The target is 2'-deoxynucleoside 5'-phosphate N-hydrolase 1, and its binder is a 115-residue nanobody.

Target sequence: MKAYITCPISHTRERLNLLPEIKKIVEARGIEAFVFKEGGTPEEIFQRDYRELKTSDLLIAEVSERSHGVGIEIGLSYALGLKRILLIERGQYVSKLAEGIPDTILIEYKDSQELKELLDNALK

Starting nanobody: QVQLVESGGALVQPGGSLRLSCAASGFIDNIWSMRWYRQAPGKEREWVAGMKVRRGITSYEDSVKGRFTISRDDARNTVYLQMNSLKPEDTAVYYCNVITSPSYWGQGTQVTVSS

In silico complex, binder last:
């Protein structure tokens, strides 16, 4: 089992601190984790990300902040047959299109402690 | 205990074809995906092809796309890798991997492409 982990990066960096915590939870369940990386030309970024999505079974995306990149990753995950877990902070909204994708788990959390508990339970 | 057994590995000339099989020794429930990996001497194991079982979505490593085809026999719970237009760089041990809880690996089958 391999998970692709992402959050908004380009417009805002407020969620970057969650990625290491998410990675730890995923790896504690014996799941291989890829965390989205910056760097490279636009072509290199897309090719790397698409290859990592193709080899993954699960997308875990933090979606509390608006991001074109995360939106593209969510769309590709459906086309590639991945499971999806979307993490959203209480009081935030995600696109109706993303919410409408079949077999998507939406986890609403109030703080990082609740996020950890709910995500760990969803990975069981 | 369920085991995966790969078969069909052989010595073949460049441009030739092989079909690899991966069969389970028993029932495996709730399969999410089936994959083929390969490992050449002195290299890391690399992903070759995969199938997401629920919707039958297939994907391939770029170097094998158009030459290799992953398929499944629904009735026998067996996964196949059809390999066409084989090249010397395809020489490796090929491994079957079944993603469920827990995941299963086969022991591997040797494919050698040489004149």
């Amino acid at each position: 089992m391999k998970a692709y982990i992402t959050c908004p990066i380009s417009h805002t960096r407020e969620r970057l601190n969650l990625l290491p915590e998410i990675k730890k939870i995923v790896e504690a369940r014996g799941i291989e984790a890829f965390v989205f990386k910056e760097g490279g030309t636009p072509e290199e970024i897309f090719q790397r990300d698409y290859r990592e999505l193709k080899t993954s079974d699960l997308l875990i995306a933090e979606v509390s902040e608006r991001s074109h990149g995360v939106g593209i990753e969510i769309g590709l995950s459906y086309a590639l047959g991945l499971k999806r877990i979307l993490l959203i902070e209480r009081g935030q909204y995600v696109s109706k299109l993303a919410e409408g994708i079949p077999d998507t788990i939406l986890i609403e959390y109030k703080d990082s402690q609740e996020l950890k508990e709910l995500l760990d339970n969803a990975l069981k | 205990q369920v085991q995966l057994v790969e078969s069909g590995g052989a010595l073949v000339q460049p441009g030739g074809s092989l079909r690899l099989s991966c069969a389970a020794s028993g029932f495996i429930d709730n399969i999410w995906s089936m994959r083929w990996y390969r490992q050449a001497p002195g290299k890391e194991r690399e992903w070759v092809a995969g199938m997401k079982v629920r919707r039958g979505i297939t994907s391939y490593e770029d170097s094998v796309k158009g030459r290799f085809t992953i398929s499944r026999d629904d009735a026998r719970n067996t996964v196949y890798l059809q390999m066409n237009s084989l090249k010397p760089e395809d020489t490796a041990v090929y491994y079957c991997n079944v993603i469920t809880s827990p995941s299963y690996w086969g022991q591997g089958t040797q494919v050698t492409v040489s004149s």

Numbering runs sequentially along each chain, without an antibody scheme, and residues belong to the binder unless marked as the target's. All structures and outcomes here are computed predictions, judged at the interface rather than measured.

The site spans a helix carrying target R51, K54 and T55, loops carrying target D57 and G81, and the amino terminus. Initially, CDR1 gathers around target D57, CDR2 reaches target Y78, G81 and D103, the framework meets the helix, and CDR3 touches target M1. The starting nanobody is the current lead until a mutant outperforms it.

Problem: Is predicted binding lower or higher after R55Q/S101N?

Solution: Lower. In CDR2, R55 lies against target Y78 and hydrogen-bonds to it, while S101 in CDR3 has no stable partner. The shorter glutamine may lose those contacts, but the mutant has no reliable pose to show this.

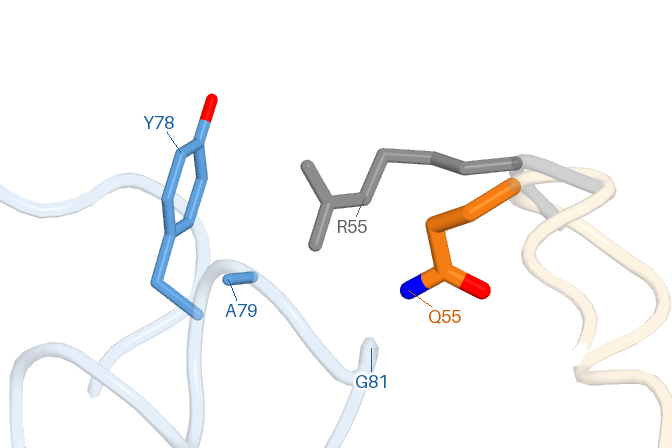
R55Q near target Y78, A79 and G81, with the old side chain gray, the new one orange and target residues blue. The close-ups each come from a single predicted structure, whose polar contacts are dashed; the discussion ignores those that don't recur across predictions.

Problem: Does R55I/I57V raise, lower or preserve predicted binding?

Solution: It lowers it sharply, leaving no credible pose. Isoleucine cannot make R55's side-chain hydrogen bonds, and valine shortens the CDR2 residue resting on target L80. Either could contribute.

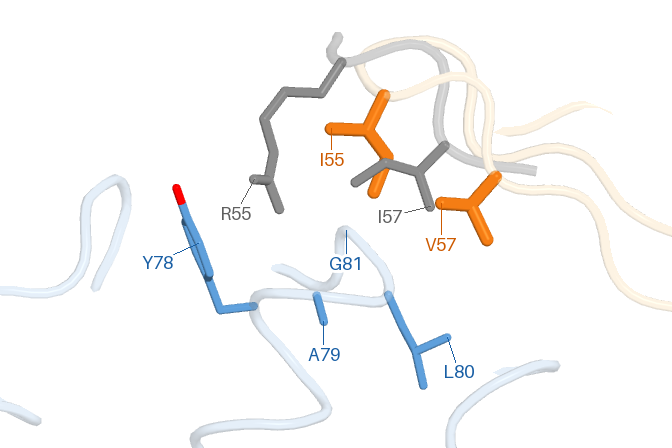
R55I/I57V beside target Y78, L80 and G81.

Problem: With K52I/R54S/I99V, would the modelled binder hold on more firmly?

Solution: No, far less firmly, and its placement is uncertain. In CDR2, K52 hydrogen-bonds to the backbone of target S56 and R54 forms a salt bridge with target D103. Both charges disappear, while CDR3's contact with target M1 passes to a smaller residue.

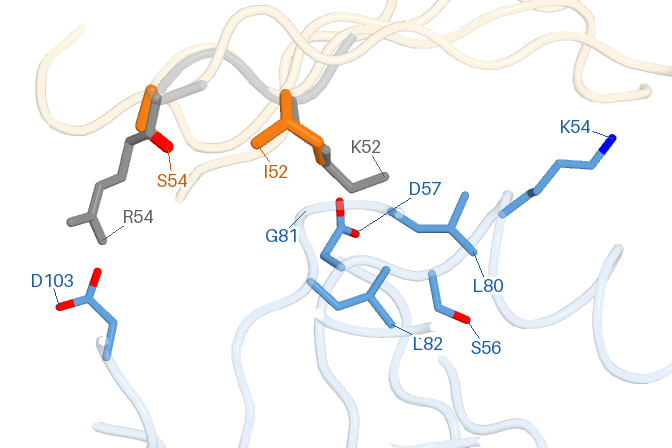
K52I/R54S laid onto the earlier pose, near target S56, G81 and D103.

Problem: Would R55G/I99N hurt the predicted grip?

Solution: Yes, severely, with no dependable pose. Glycine removes the side chain lying on target Y78, and polar asparagine may suit target M1 less well than isoleucine does.

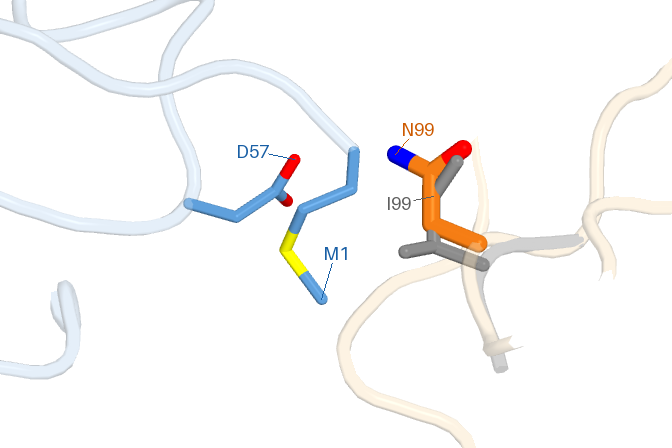
I99N laid onto the earlier pose, near target M1 and D57.

Problem: After I99P/S101N, does predicted binding go down?

Solution: No, it goes up, and this mutant becomes the current lead. Where I99 rested against target M1, P99 makes a backbone-to-backbone hydrogen bond, and N101 adds a bond to the backbone of target R29. W32 also shifts from target D57 toward target G81 and D103. Proline may stiffen CDR3 in a useful shape, although neither mutation is tested alone.

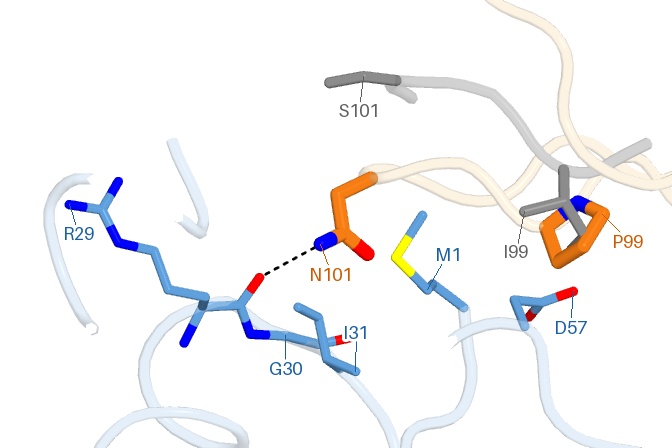
I99P/S101N beside target M1, R29 and G30.

Problem: Does D29S/R55Q leave predicted affinity intact?

Solution: No, it drops. Position 29 in CDR1 has no lasting contact either way, while Q55 gives up target Y78 and only grazes target G81. W32 also loses packing, and K52 loses a hydrogen bond to the backbone of target K54, suggesting wider loosening.

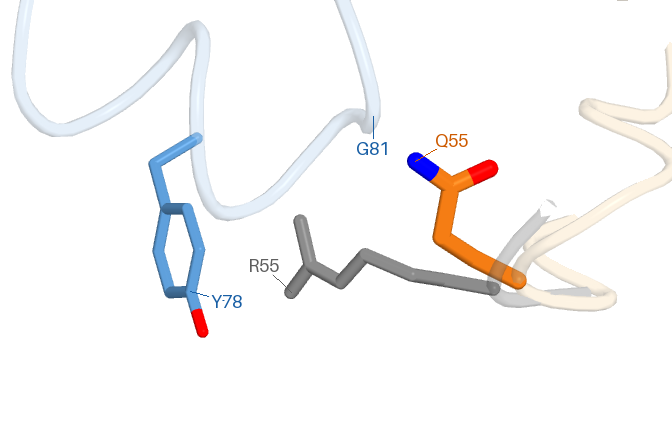
R55Q beside target Y78 and G81.

Problem: Is computed binding lower or higher after R54S/R55G/P99V?

Solution: Much lower, with no trustworthy pose. The arginines engaging target D103 and Y78 go, as does the proline bonded to target M1. Valine could make that backbone bond, but may hold the loop less rigidly.

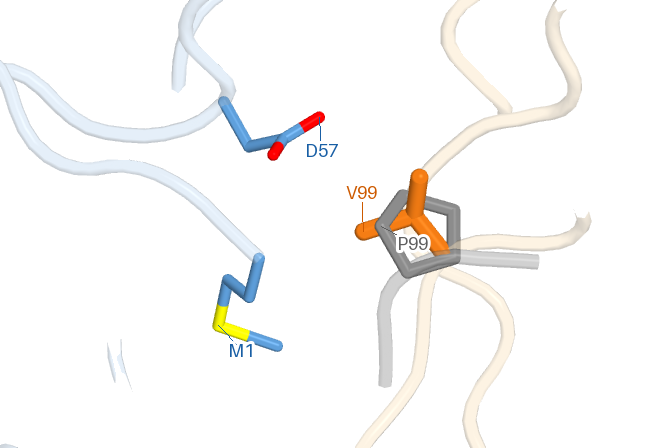
P99V beside target M1 and D57.

Problem: Does D29S/R35L/R55Q raise, lower or preserve predicted binding?

Solution: It raises it greatly, and all three mutations enter the current lead. In CDR1, R35 had a salt bridge to target D57 and a hydrogen bond to the backbone of target T55; L35 instead nestles against that threonine. Q55 trades target Y78 for a bond to the backbone of target G81, and S29 stays unengaged. W32 shifts onto target M1 and D57, and framework W47 gains target R51.

Since D29S/R55Q alone lowered predicted binding, R35L makes the difference in this background. A compact nonpolar side chain may seat the binder better than arginine, even at the cost of a salt bridge.

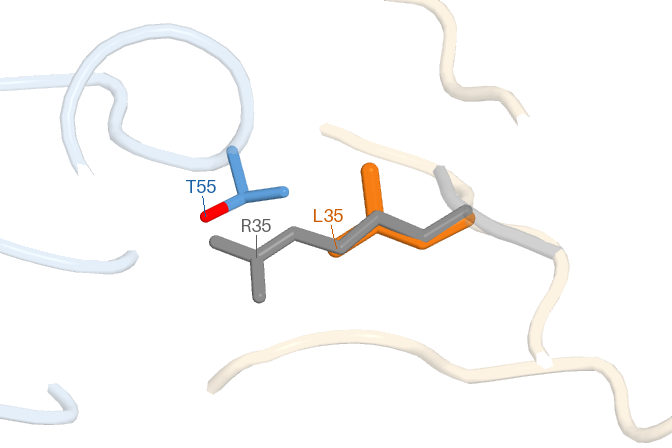
R35L beside target T55, with the old binder laid onto the new pose.

Problem: With P99V/N101T, would the modelled binder hold on more firmly?

Solution: No, far less firmly, and no clear pose emerges. In the current lead, P99 meets target M1 and K2, while N101 lies along target E27, G30 and I31, making two hydrogen bonds. Two beta-branched replacements may distort this stretch of CDR3.

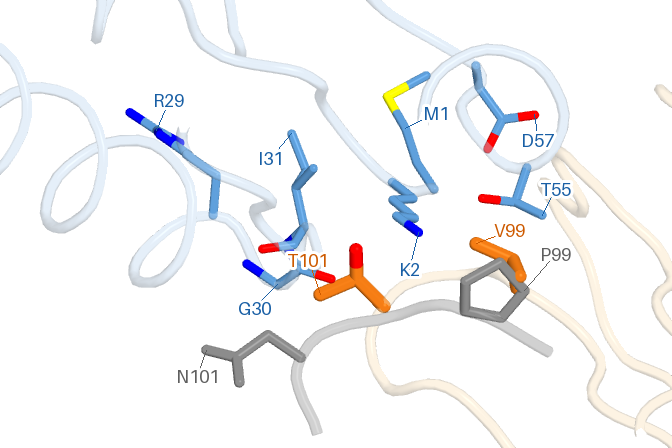
P99V/N101T laid onto the earlier pose, near target M1, K2 and G30.

Problem: Would Q55R/P99I/N101S hurt the predicted grip?

Solution: Yes, badly, leaving the pose unresolved. These reversions replace residues bonded to the backbones of target G81, M1, E27 and G30. L35 remains, so its benefit apparently depends on at least one of the three replaced residues.

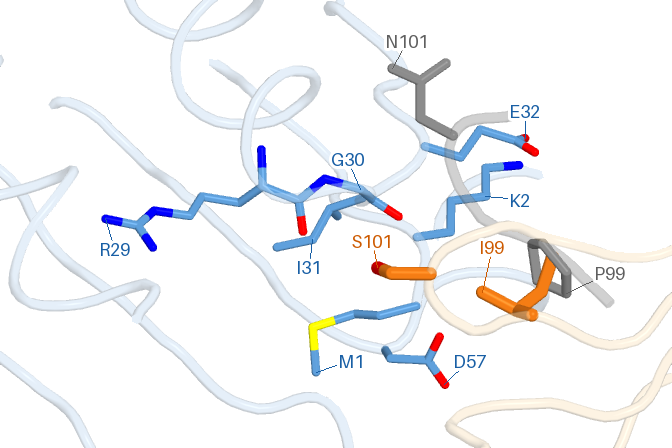
P99I/N101S laid onto the earlier pose, near target M1, K2 and G30.

Problem: After W32F/K52R, does predicted binding go down?

Solution: Yes, steeply, with no convincing pose. W32 lies against target M1, D57 and K83, and K52 hydrogen-bonds to the backbones of target K54, S56 and L80. Both swaps are conservative, yet phenylalanine covers less surface, and arginine's broad tip may not fit where lysine's does.

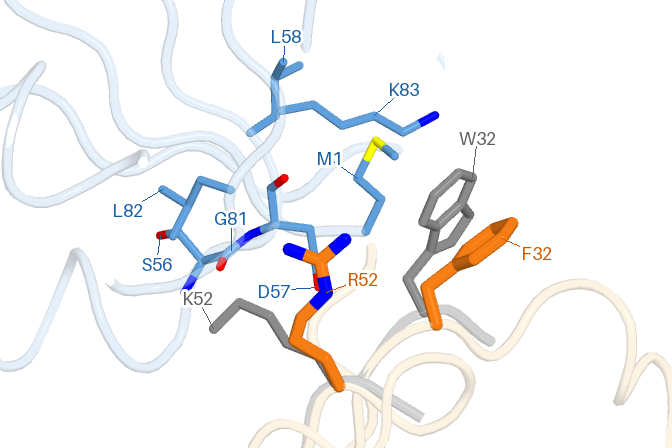
W32F/K52R laid onto the earlier pose, near target M1, S56, D57 and K83.

Problem: Does N30L/P99M leave predicted affinity intact?

Solution: No, it falls heavily, and the binder cannot be placed reliably. N30 in CDR1 only brushes target M1, whereas P99 bonds to its backbone. Losing proline's rigidity is a plausible cause, but N30L may also matter.

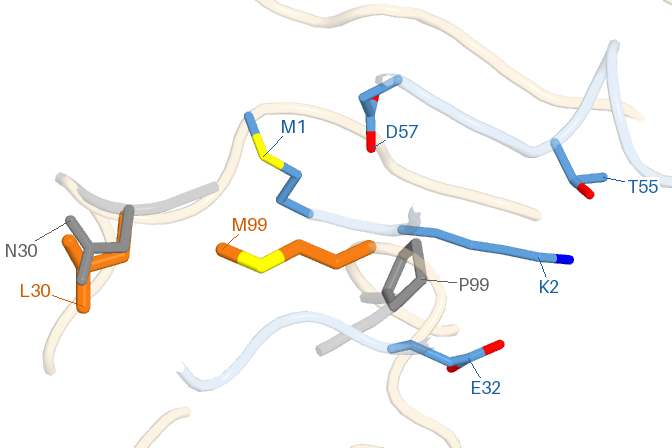
N30L/P99M laid onto the earlier pose, near target M1 and K2.

Problem: Is modelled binding lower or higher after N30L/I57P/T100V?

Solution: Far lower, with no settled pose. N30 skims target M1, I57 target L80 and G81, and T100 the region around target G30. Such light contacts do not explain the loss, though proline might bend CDR2 unfavorably.

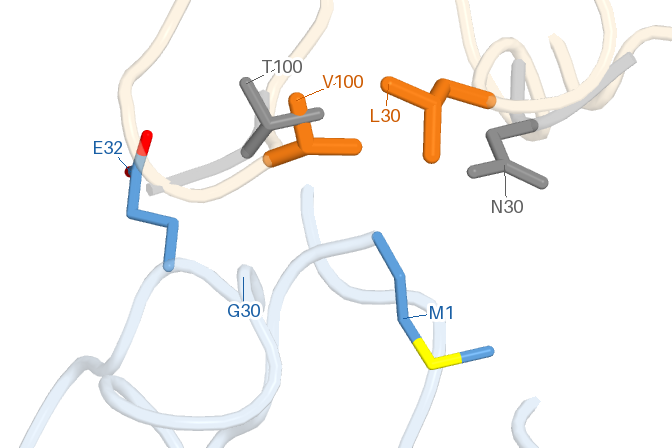
N30L/T100V laid onto the earlier pose, near target M1, G30 and E32.

Problem: Does P99L/N101L raise, lower or preserve predicted binding?

Solution: It lowers it greatly, leaving the placement in doubt. The leucines remove the proline ring beside target M1 and the amide bonded to the backbone of target E27. Nonpolar bulk alone seems insufficient for this pair.

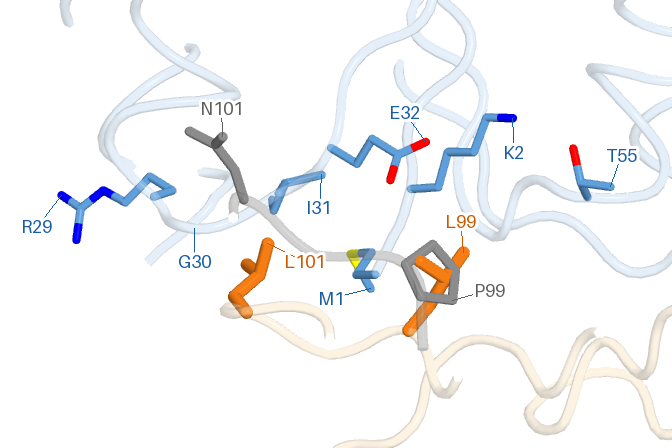
P99L/N101L laid onto the earlier pose, near target M1, G30 and I31.

Problem: With G56D/N101Y, would the modelled binder hold on more firmly?

Solution: Yes, more firmly, and this mutant becomes the current lead. Y101 loses asparagine's hydrogen bond to target E27 but keeps the backbone bond to target G30 and the packing against target E27, G30 and I31. Its ring may cover that patch better. Position 56 in CDR2 has no persistent contact before or after, though an indirect contribution remains possible.

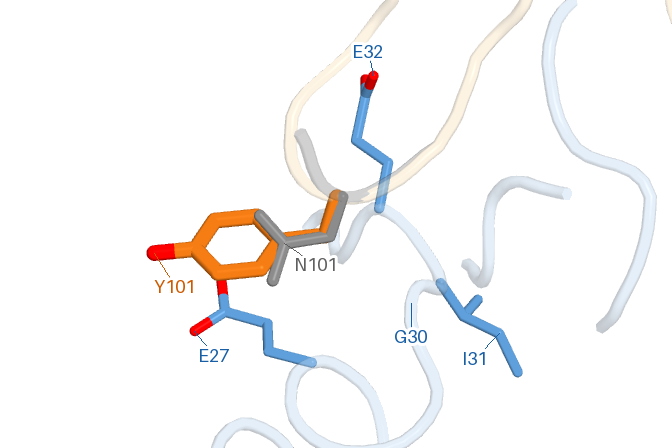
N101Y beside target E27, G30 and I31.

Problem: Would Q55G/Y101T hurt the predicted grip?

Solution: Yes, greatly, and no reliable pose remains. Glycine removes the side chain bonded to target G81, while threonine probably cannot span the patch beneath Y101.

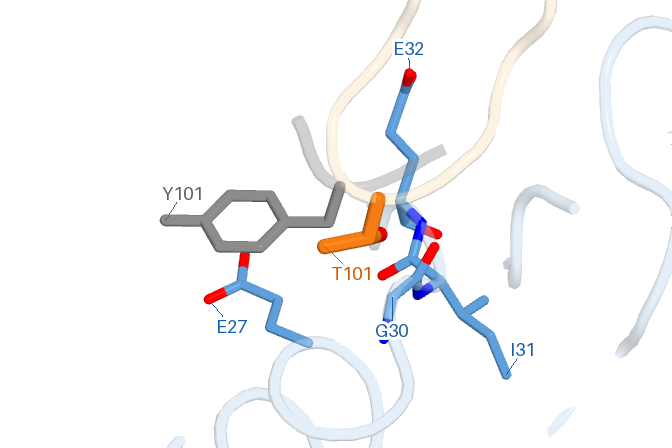
Y101T laid onto the earlier pose, near target E27, G30 and I31.

Problem: After K52Y/S59L, does computed binding go down?

Solution: Yes, by a wide margin, with the pose uncertain. Tyrosine is unlikely to reproduce K52's three hydrogen bonds to the target backbone, and leucine may crowd target K54 where the small S59 of CDR2 rests.

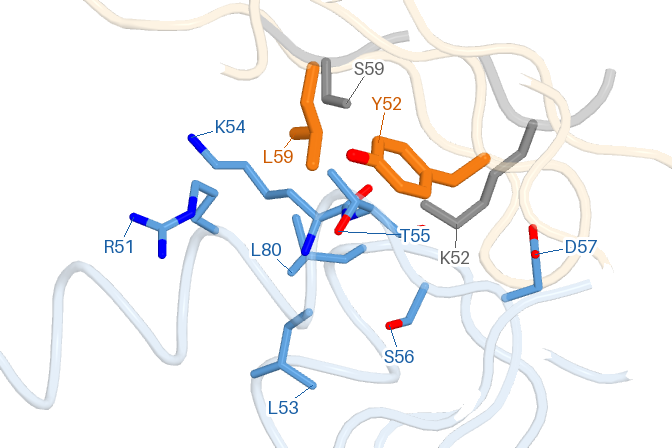
K52Y/S59L laid onto the earlier pose, near target K54, S56 and L80.

The best design overall carries D29S/R35L/R55Q/G56D/I99P/S101Y. It is predicted to bind far better than the start, with a confidently modelled interface.

Final sequence: QVQLVESGGALVQPGGSLRLSCAASGFISNIWSMLWYRQAPGKEREWVAGMKVRQDITSYEDSVKGRFTISRDDARNTVYLQMNSLKPEDTAVYYCNVPTYPSYWGQGTQVTVSS

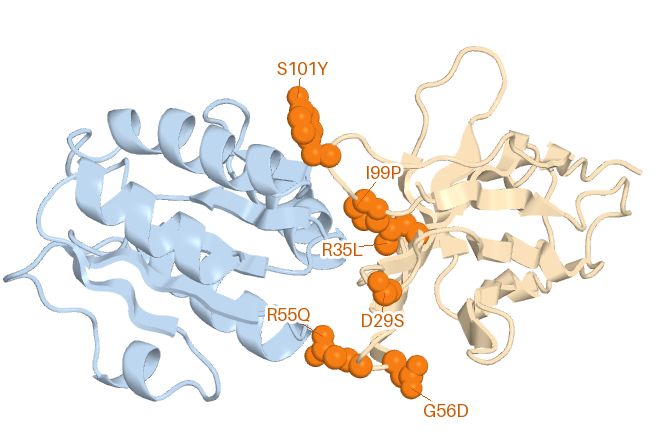
The final complex, with the target pale blue, the binder pale orange and side chains that differ from the start as orange spheres.

Against this target, the predictions favor hydrogen bonds to exposed backbone combined with close packing. In CDR1, that means a compact nonpolar L35 on target T55, a broad aromatic W32 against target M1 and K83, and a small polar S33 bonded to target D57. CDR2 supplies hydrogen-bond donors through K52 and, when L35 is present, Q55. In CDR3, the favored pair is a rigid P99 at the target's amino terminus and an aromatic Y101 over target E27, G30 and I31. W47, S59 and Y60 hold the helix around target K54, and S103 bonds to target E32.

The predictions argue against restoring arginine at 35 just for its salt bridge, and against replacing W32, K52 or P99. Those three were only ever replaced alongside other mutations, so their individual importance remains an inference.